Biochemist: The target is the sulfur carrier subunit of molybdopterin synthase from Chloroflexota, or possibly one domain of it: MNTQSNESKPANNRLDNYDSVTIELFGTARLLAGKNKISITYDNPTHLWELLRKLADIEPKLVGIVISNDRNSLTKSFILNLNGDRFVTDMNEVVVSGDNVLIFSSQSGG

The starting binder is a nanobody of 122 residues: QVQLQESGGGSVQAGGSLKLSCAASGRLGILRTIGWFRQAPGQDREFVATINWGGSTHYADSVKGRFTISRDNAKNTGYLQMNSLKPEDTAVYYCAAVFDDPDDPSGYPFYWGQGTQVTVSS

The two are predicted to dock like this:
Amino acid sequence: MNTQSNESKPANNRLDNYDSVTIELFGTARLLAGKNKISITYDNPTHLWELLRKLADIEPKLVGIVISNDRNSLTKSFILNLNGDRFVTDMNEVVVSGDNVLIFSSQSGG
Amino acid sequence: QVQLQESGGGSVQAGGSLKLSCAASGRLGILRTIGWFRQAPGQDREFVATINWGGSTHYADSVKGRFTISRDNAKNTGYLQMNSLKPEDTAVYYCAAVFDDPDDPSGYPFYWGQGTQVTVSS
């Protein structure tokens, strides 16, 4: 039987979660951007700080409020969670296609 | 409505130990992530530790080797065992939790607890 969906996935020209990283914005970040999800396509995404720079290019309104002015981190008013699985502070963490990067308000950071 | 309640804070002398608890209650989806953060007077809230559903952990460098995060999934409760406490650990400790949203597959409900004071005297 030739139902080998596994073999066709890398050659499948439909882009899905495996070809991109999704940034999900919550609270004030969502309101500022006017959307809750932004997909960023990478051939081989590497580090969170690179992802944040790409986000800053797509949504420059976030710079200085959500994204630090040097574009290498979040401001102290926001925190980051990978895949709903862990909070992350090291922007050198590697992300891959299919990852979800969640950006939440620090709430008491105001 | 979900509520996170911290407990276990208090005053200890340097070198002492405390165990914090964070119990989630209310209408809960799956508790995905538990984190502990802390805030000293005049400082920004800082990350301490996080644990995922499967028990994988990550710690801030300042607490590695001294603090241990754990969870009891059946009780929707997270814990932070704090050993070898230092005056620099004095802060209000907050738990944070990310849940699945059973009613919205694009949702990740996120909550802070009210905080519990930890005071470490020399």

How does it sit on the target?

Structural biologist: Every structure and every effect on binding here is a model's prediction, with no assay behind it. Numbering runs sequentially along each chain, without an antibody scheme. The nanobody uses its CDR loops and its framework to cover a hydrophobic patch formed by the target's Ile79, Phe87 and Phe104. Alongside, CDR1 and CDR2 hydrogen-bond to the target's backbone between Asn83 and Phe87, and the binder's Asp44 makes a salt bridge with the target's Lys76.

Biochemist: The binder's Tyr108, in CDR3, rests against the target's Phe26 and Leu102. Is Tyr108Leu good or bad for binding?

Structural biologist: Bad, by the prediction. Leucine keeps Leu102 but loses Phe26, and CDR1 gives up its hydrogen bonds to the target's Gly84. The aromatic ring probably spans a surface that leucine is too short to cover.

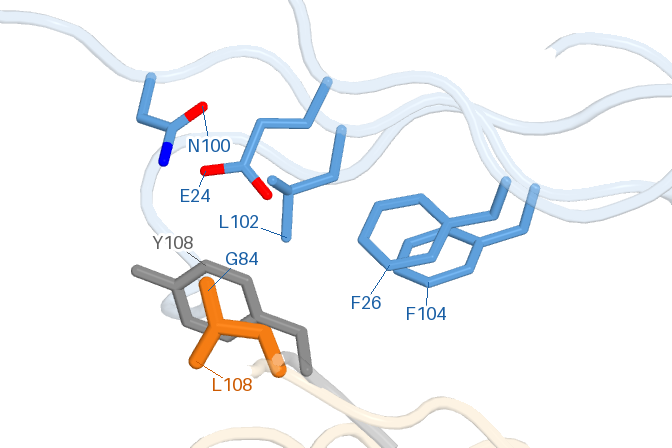
Tyr108Leu, with the old side chain in gray, the new one in orange and target residues, including Phe26 and Leu102, in blue. In every panel, a dashed line is a polar contact in that particular model; the text goes by what most predictions agree on, which may be fewer bonds.

Biochemist: Ala96, in CDR3, touches the target's Phe87. What is the net effect of Ala96Val?

Structural biologist: A predicted net loss in binding. Valine still meets Phe87, but the binder's Phe110 shifts from the target's Ile79 and Phe87 toward Phe26, and its Val98 leaves Phe104. The extra methyl groups seem to crowd the neighboring side chains.

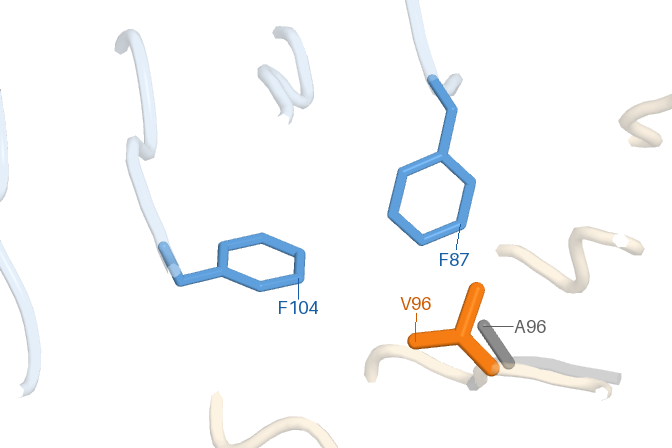
Ala96Val beside the target's Phe87 and Phe104.

Biochemist: Thr33, in CDR1, hydrogen-bonds to the backbone of the target's Gly84 and Asp85 and lies against Asp85, Arg86 and Phe87. Is binding gained or reduced with Thr33Glu?

Structural biologist: Sharply reduced, in the prediction, and the complex has no reliable arrangement. Glutamate is longer, cannot donate hydrogen bonds as a hydroxyl does, and brings negative charge near Asp85. Any of these could be responsible.

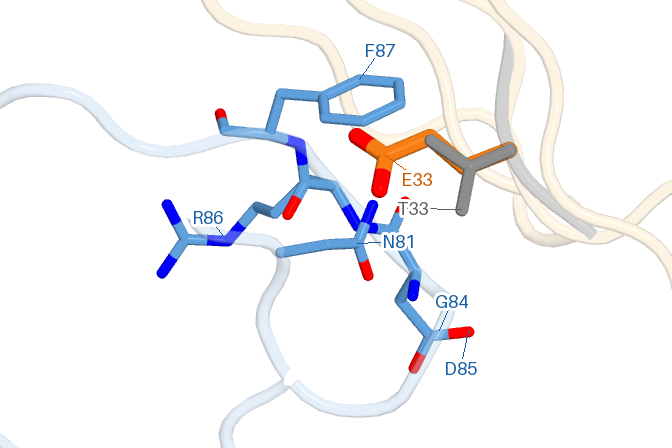
Thr33Glu overlaid on the earlier pose, with the target's Gly84, Asp85 and Phe87.

Biochemist: Val98, in CDR3, sits against the target's Phe87 and Phe104. Is Val98Met good or bad?

Structural biologist: Very bad for predicted binding. Methionine keeps Phe104 and reaches Asn81, Gly84 and Leu102, but leaves Phe87. Touching more residues need not mean fitting better, and a compact side chain probably suits this space.

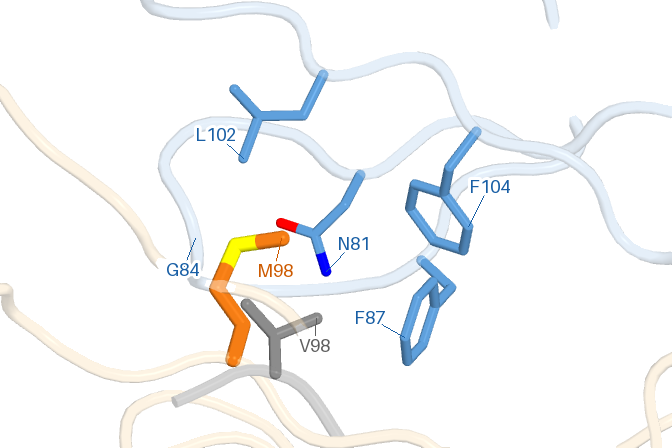
Val98Met among the target's Asn81, Phe87, Leu102 and Phe104.

Biochemist: Asn52, in CDR2, lies against the target's Asp85. What is the net effect of Asn52Phe?

Structural biologist: A large computed loss. The ring stays by Asp85 and also meets Pro10, while CDR1 picks up contacts with that same N-terminal stretch of the target. These apparently cannot make up for placing a bulky, nonpolar group beside a carboxylate.

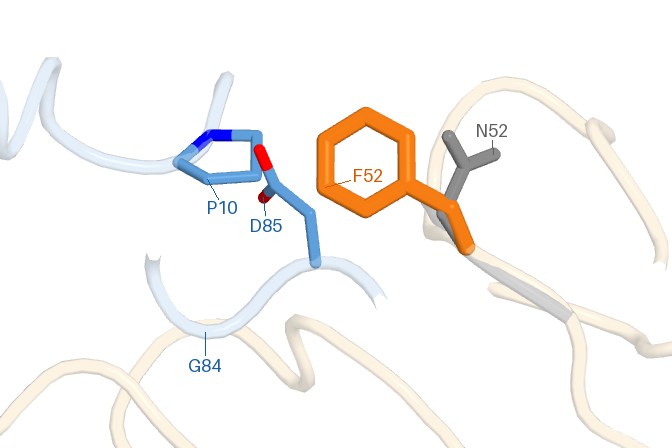
Asn52Phe near the target's Pro10 and Asp85, with the old binder overlaid on the new pose.

Biochemist: Ile51, also in CDR2, only grazes the target's Asp85. Is binding gained or reduced with Ile51Leu?

Structural biologist: Predicted binding is greatly reduced. Leucine makes no lasting contact, while the binder's Asn52 gains one with the target's Arg86 and its Trp53 engages Asp85. Those gains don't explain the loss, though the altered branching may reshape the loop.

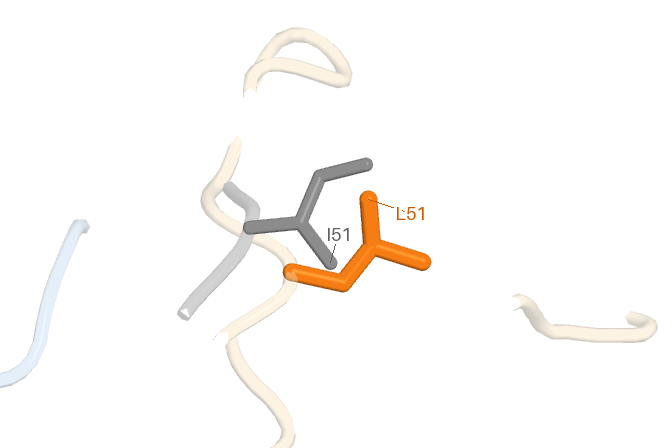
Ile51Leu, with no target residue close enough to be drawn.

Biochemist: Phe99, in CDR3, has no consistent contact with the target. Is Phe99Leu good or bad?

Structural biologist: Good, according to the model, so this variant becomes the working design. Leucine stays off the target too, but the binder's Tyr108 gains a hydrogen bond to the target's Asn100, while its Val98 slips off Phe87. The benefit is presumably indirect, through the way CDR3 settles.

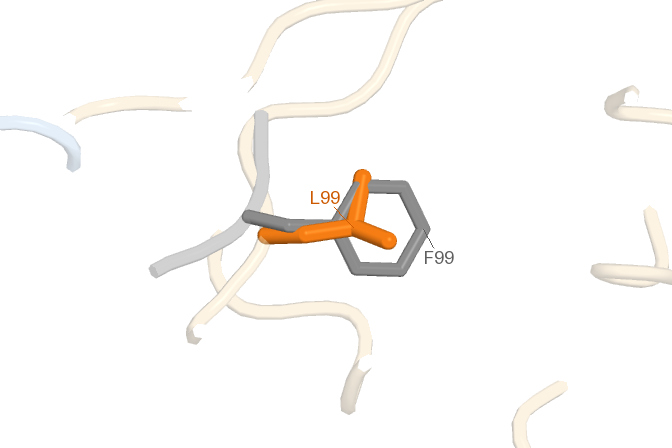
Phe99Leu, with no target residue within drawing range.

Biochemist: Back to the binder's Thr33, with its hydrogen bonds to the target's Gly84 and Asp85. What is the net effect of Thr33Ile on the working design?

Structural biologist: A large predicted loss, with no dependable pose. Isoleucine is uncharged and branched like threonine, so charge cannot be the whole story here. The missing hydroxyl or the added bulk is the likelier cause.

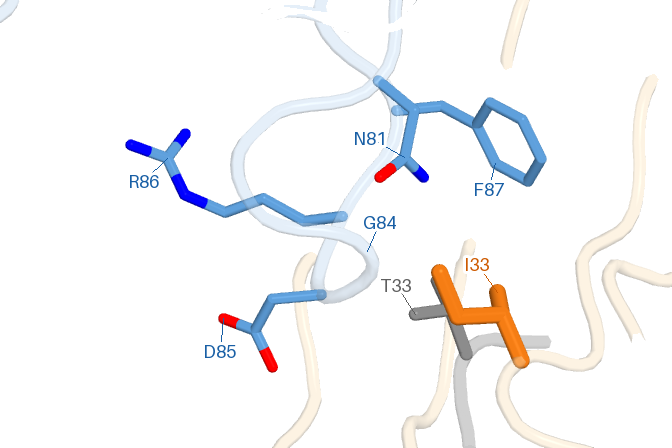
Thr33Ile beside the target's Asn81, Gly84, Asp85 and Phe87.

Biochemist: Trp53, in CDR2, makes no regular contact with the target. Is binding gained or reduced with Trp53Tyr?

Structural biologist: Gained, as modelled, and the working design now carries Trp53Tyr along with Phe99Leu. Tyrosine doesn't engage the target either. However, the binder's Thr33 adds a hydrogen bond to the target's Asn81, and its Val98 returns to Phe87. The smaller ring may let neighboring loops seat better.

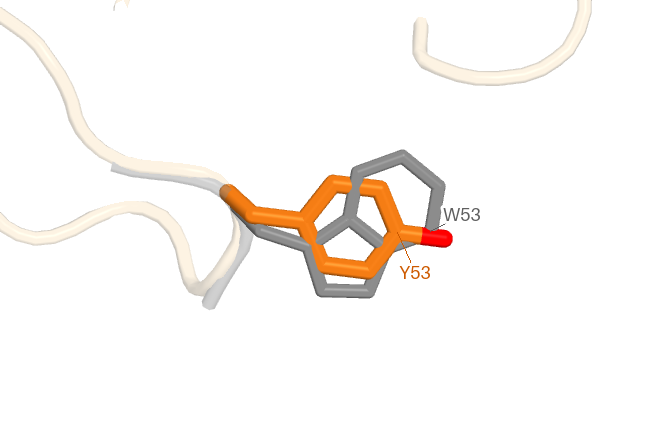
Trp53Tyr, with no target residue near enough to appear.

Biochemist: Phe110, in CDR3, covers the target's Ile79, Phe87 and Phe104. Is Phe110Leu good or bad?

Structural biologist: Neither; predicted binding is about the same, and the working design keeps phenylalanine. Leucine loses Ile79 but holds both target rings, which seems to be enough. Elsewhere the binder trades contacts: Thr33 gains a hydrogen bond to the backbone of the target's Arg86, while Tyr108 and Trp112 lose theirs to Asn100 and Ser105.

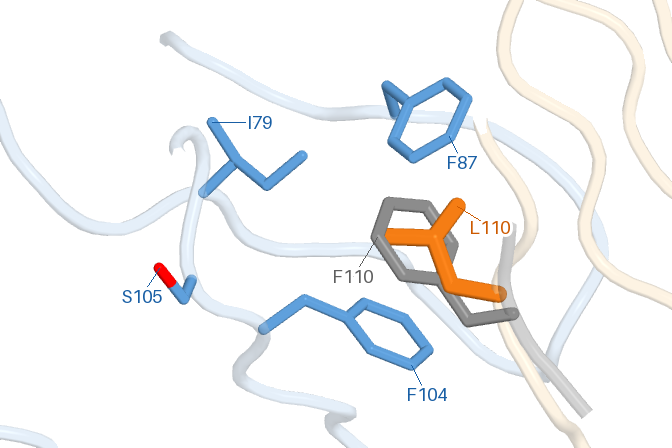
Phe110Leu against the target's Ile79, Phe87 and Phe104.

Biochemist: Arg32, in CDR1, rests on the target's Gly84. What is the net effect of Arg32Phe?

Structural biologist: A severe predicted loss, and the nanobody can no longer be placed with confidence. So modest a contact hardly explains that. Perhaps this polar edge suits a flexible, charged side chain better than a rigid ring.

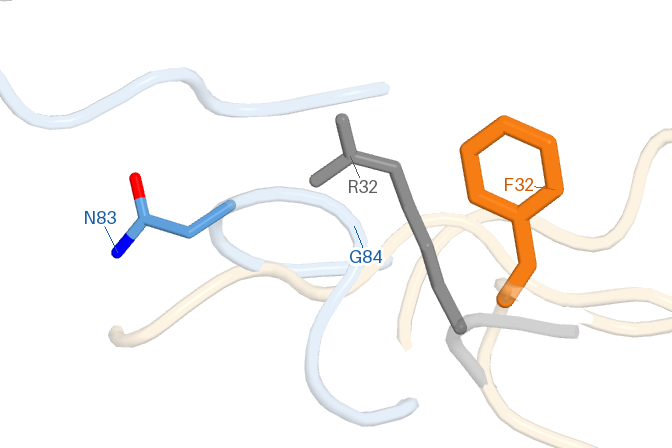
Arg32Phe overlaid on the earlier pose, near the target's Asn83 and Gly84.

Biochemist: Gly35, in CDR1, just brushes the target's Phe87. Is binding gained or reduced with Gly35Ala?

Structural biologist: Heavily reduced, the model says. The new methyl touches Phe87, but the binder's Phe37 and Phe47 lose that ring, and its Thr50 loses the hydrogen bond to Phe87's backbone. A new salt bridge from the binder's Arg32 to Asp85 doesn't compensate. Glycine probably leaves the hollow that the ring needs.

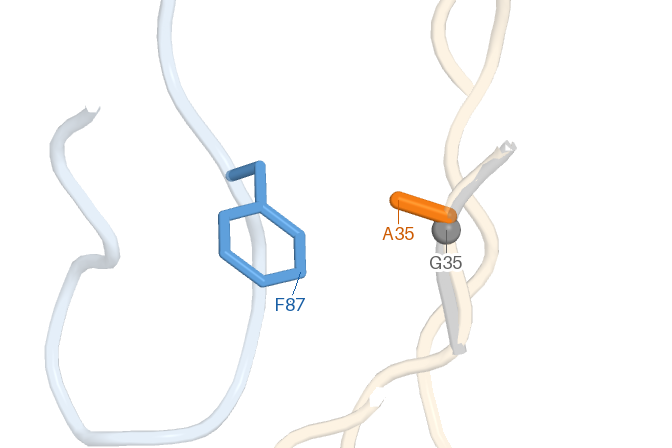
Gly35Ala next to the target's Phe87.

Biochemist: Take the binder's Phe110 again, on the target's Ile79, Phe87 and Phe104. Is Phe110Gly good or bad?

Structural biologist: Very bad, in the prediction. Glycine scarcely reaches Phe104, the binder's Phe47 comes off Phe87, and its Tyr108 loses the bond to Asn100. Removing the side chain likely leaves a cavity over the patch, which leucine could still largely fill.

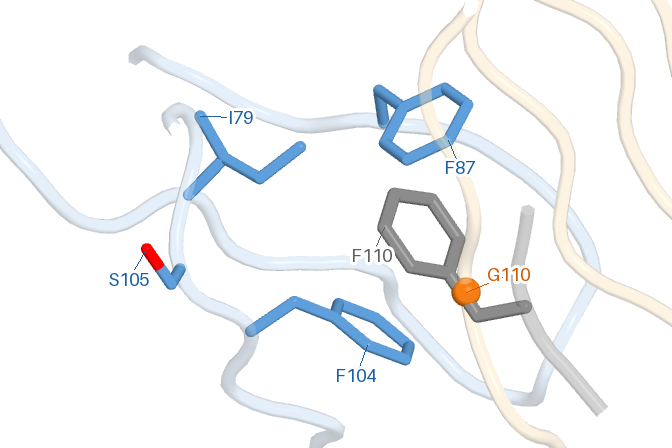
Phe110Gly opposite the target's Ile79, Phe87 and Phe104.

Biochemist: And the net effect of Phe110Arg, replacing the same ring on those hydrophobic target residues?

Structural biologist: A large net loss is predicted, with no trustworthy pose. Arginine would bury a charge among nonpolar side chains, probably without a partner to offset the water it sheds.

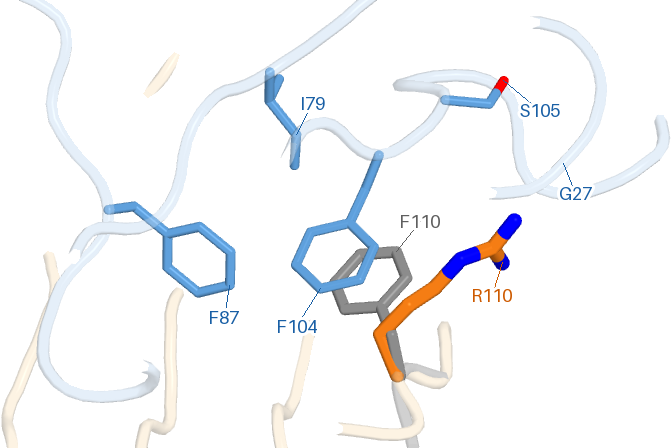
Phe110Arg overlaid on the earlier pose, with the target's Ile79, Phe87 and Phe104.

Biochemist: The binder's Thr33 now hydrogen-bonds to the target's Asn81 as well as the Gly84 and Asp85 backbone. Is binding gained or reduced with Thr33Leu?

Structural biologist: Strongly reduced, as computed, and no convincing complex emerges. Glutamate, isoleucine and leucine are all larger than threonine and all lack its hydroxyl. The site seems to want a small hydrogen-bonding residue, though these variants cannot separate size from chemistry.

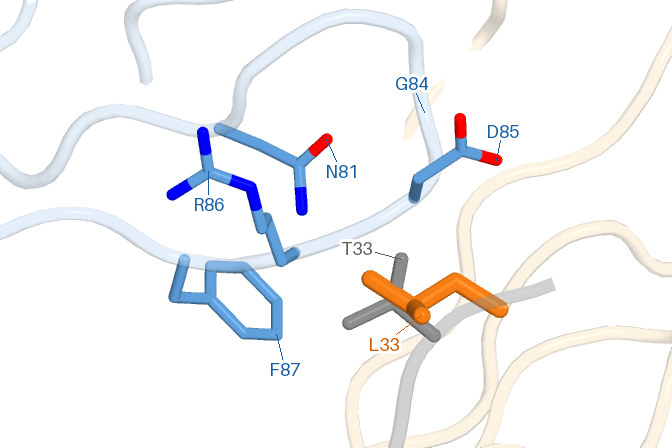
Thr33Leu beside the target's Asn81, Gly84, Asp85 and Phe87.

Biochemist: Is Phe110Trp good or bad, where the binder's phenylalanine meets the target's Ile79, Phe87 and Phe104?

Structural biologist: Very bad for expected binding, and the pose becomes uncertain. Tryptophan is aromatic and hydrophobic, but its double ring is probably too large for a space that accepts phenylalanine or leucine.

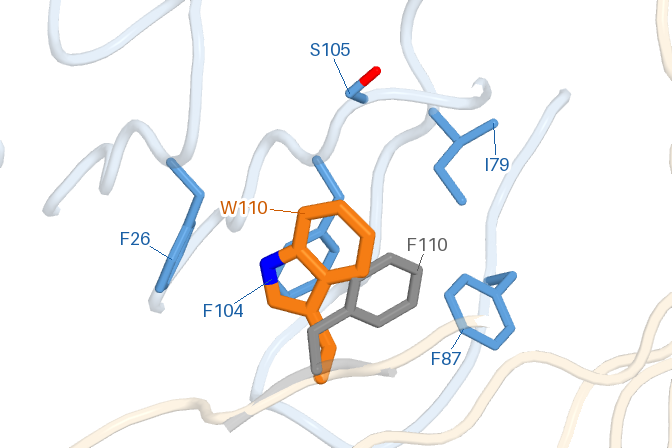
Phe110Trp overlaid on the earlier pose, with the target's Phe26, Ile79, Phe87 and Phe104.

Biochemist: Which design comes out best overall?

Structural biologist: The one carrying Trp53Tyr and Phe99Leu: QVQLQESGGGSVQAGGSLKLSCAASGRLGILRTIGWFRQAPGQDREFVATINYGGSTHYADSVKGRFTISRDNAKNTGYLQMNSLKPEDTAVYYCAAVLDDPDDPSGYPFYWGQGTQVTVSS

Its predicted binding is far better than the starting design's, and its interface is modelled with confidence, although neither mutated residue makes a lasting contact with the target.

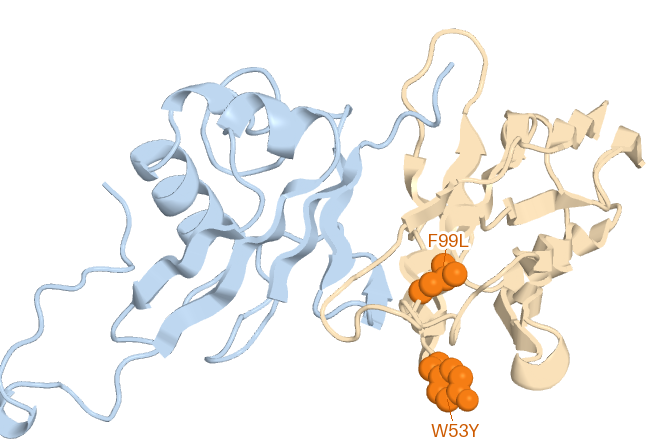
The final complex, with the target in pale blue, the binder in pale orange and the side chains of Tyr53 and Leu99 as orange spheres.

Biochemist: So what does this target want from a binder?

Structural biologist: The predictions favor a close-fitting hydrophobic cover over the target's Ile79, Phe87 and Phe104. On the binder, that means phenylalanine or leucine at 110, a compact valine at 98, and alanine at 96 and glycine at 35 to leave room for the target's Phe87. The framework's Phe37, Phe47 and Trp112 complete the cover, though they were not varied.

Along the target's polar stretch from Asn81 to Asp85, the predictions favor the binder's Thr33 and Asn52 as small hydrogen-bonding partners, with Arg32 alongside and Tyr108 reaching across to the target's Asn100 and Leu102. Just off the interface, they favor keeping the binder's Ile51 and using the smaller Tyr53 and Leu99. They argue against extra bulk around the target's Phe87, a charge, cavity or oversized ring at binder position 110, and nonpolar replacements along the polar edge.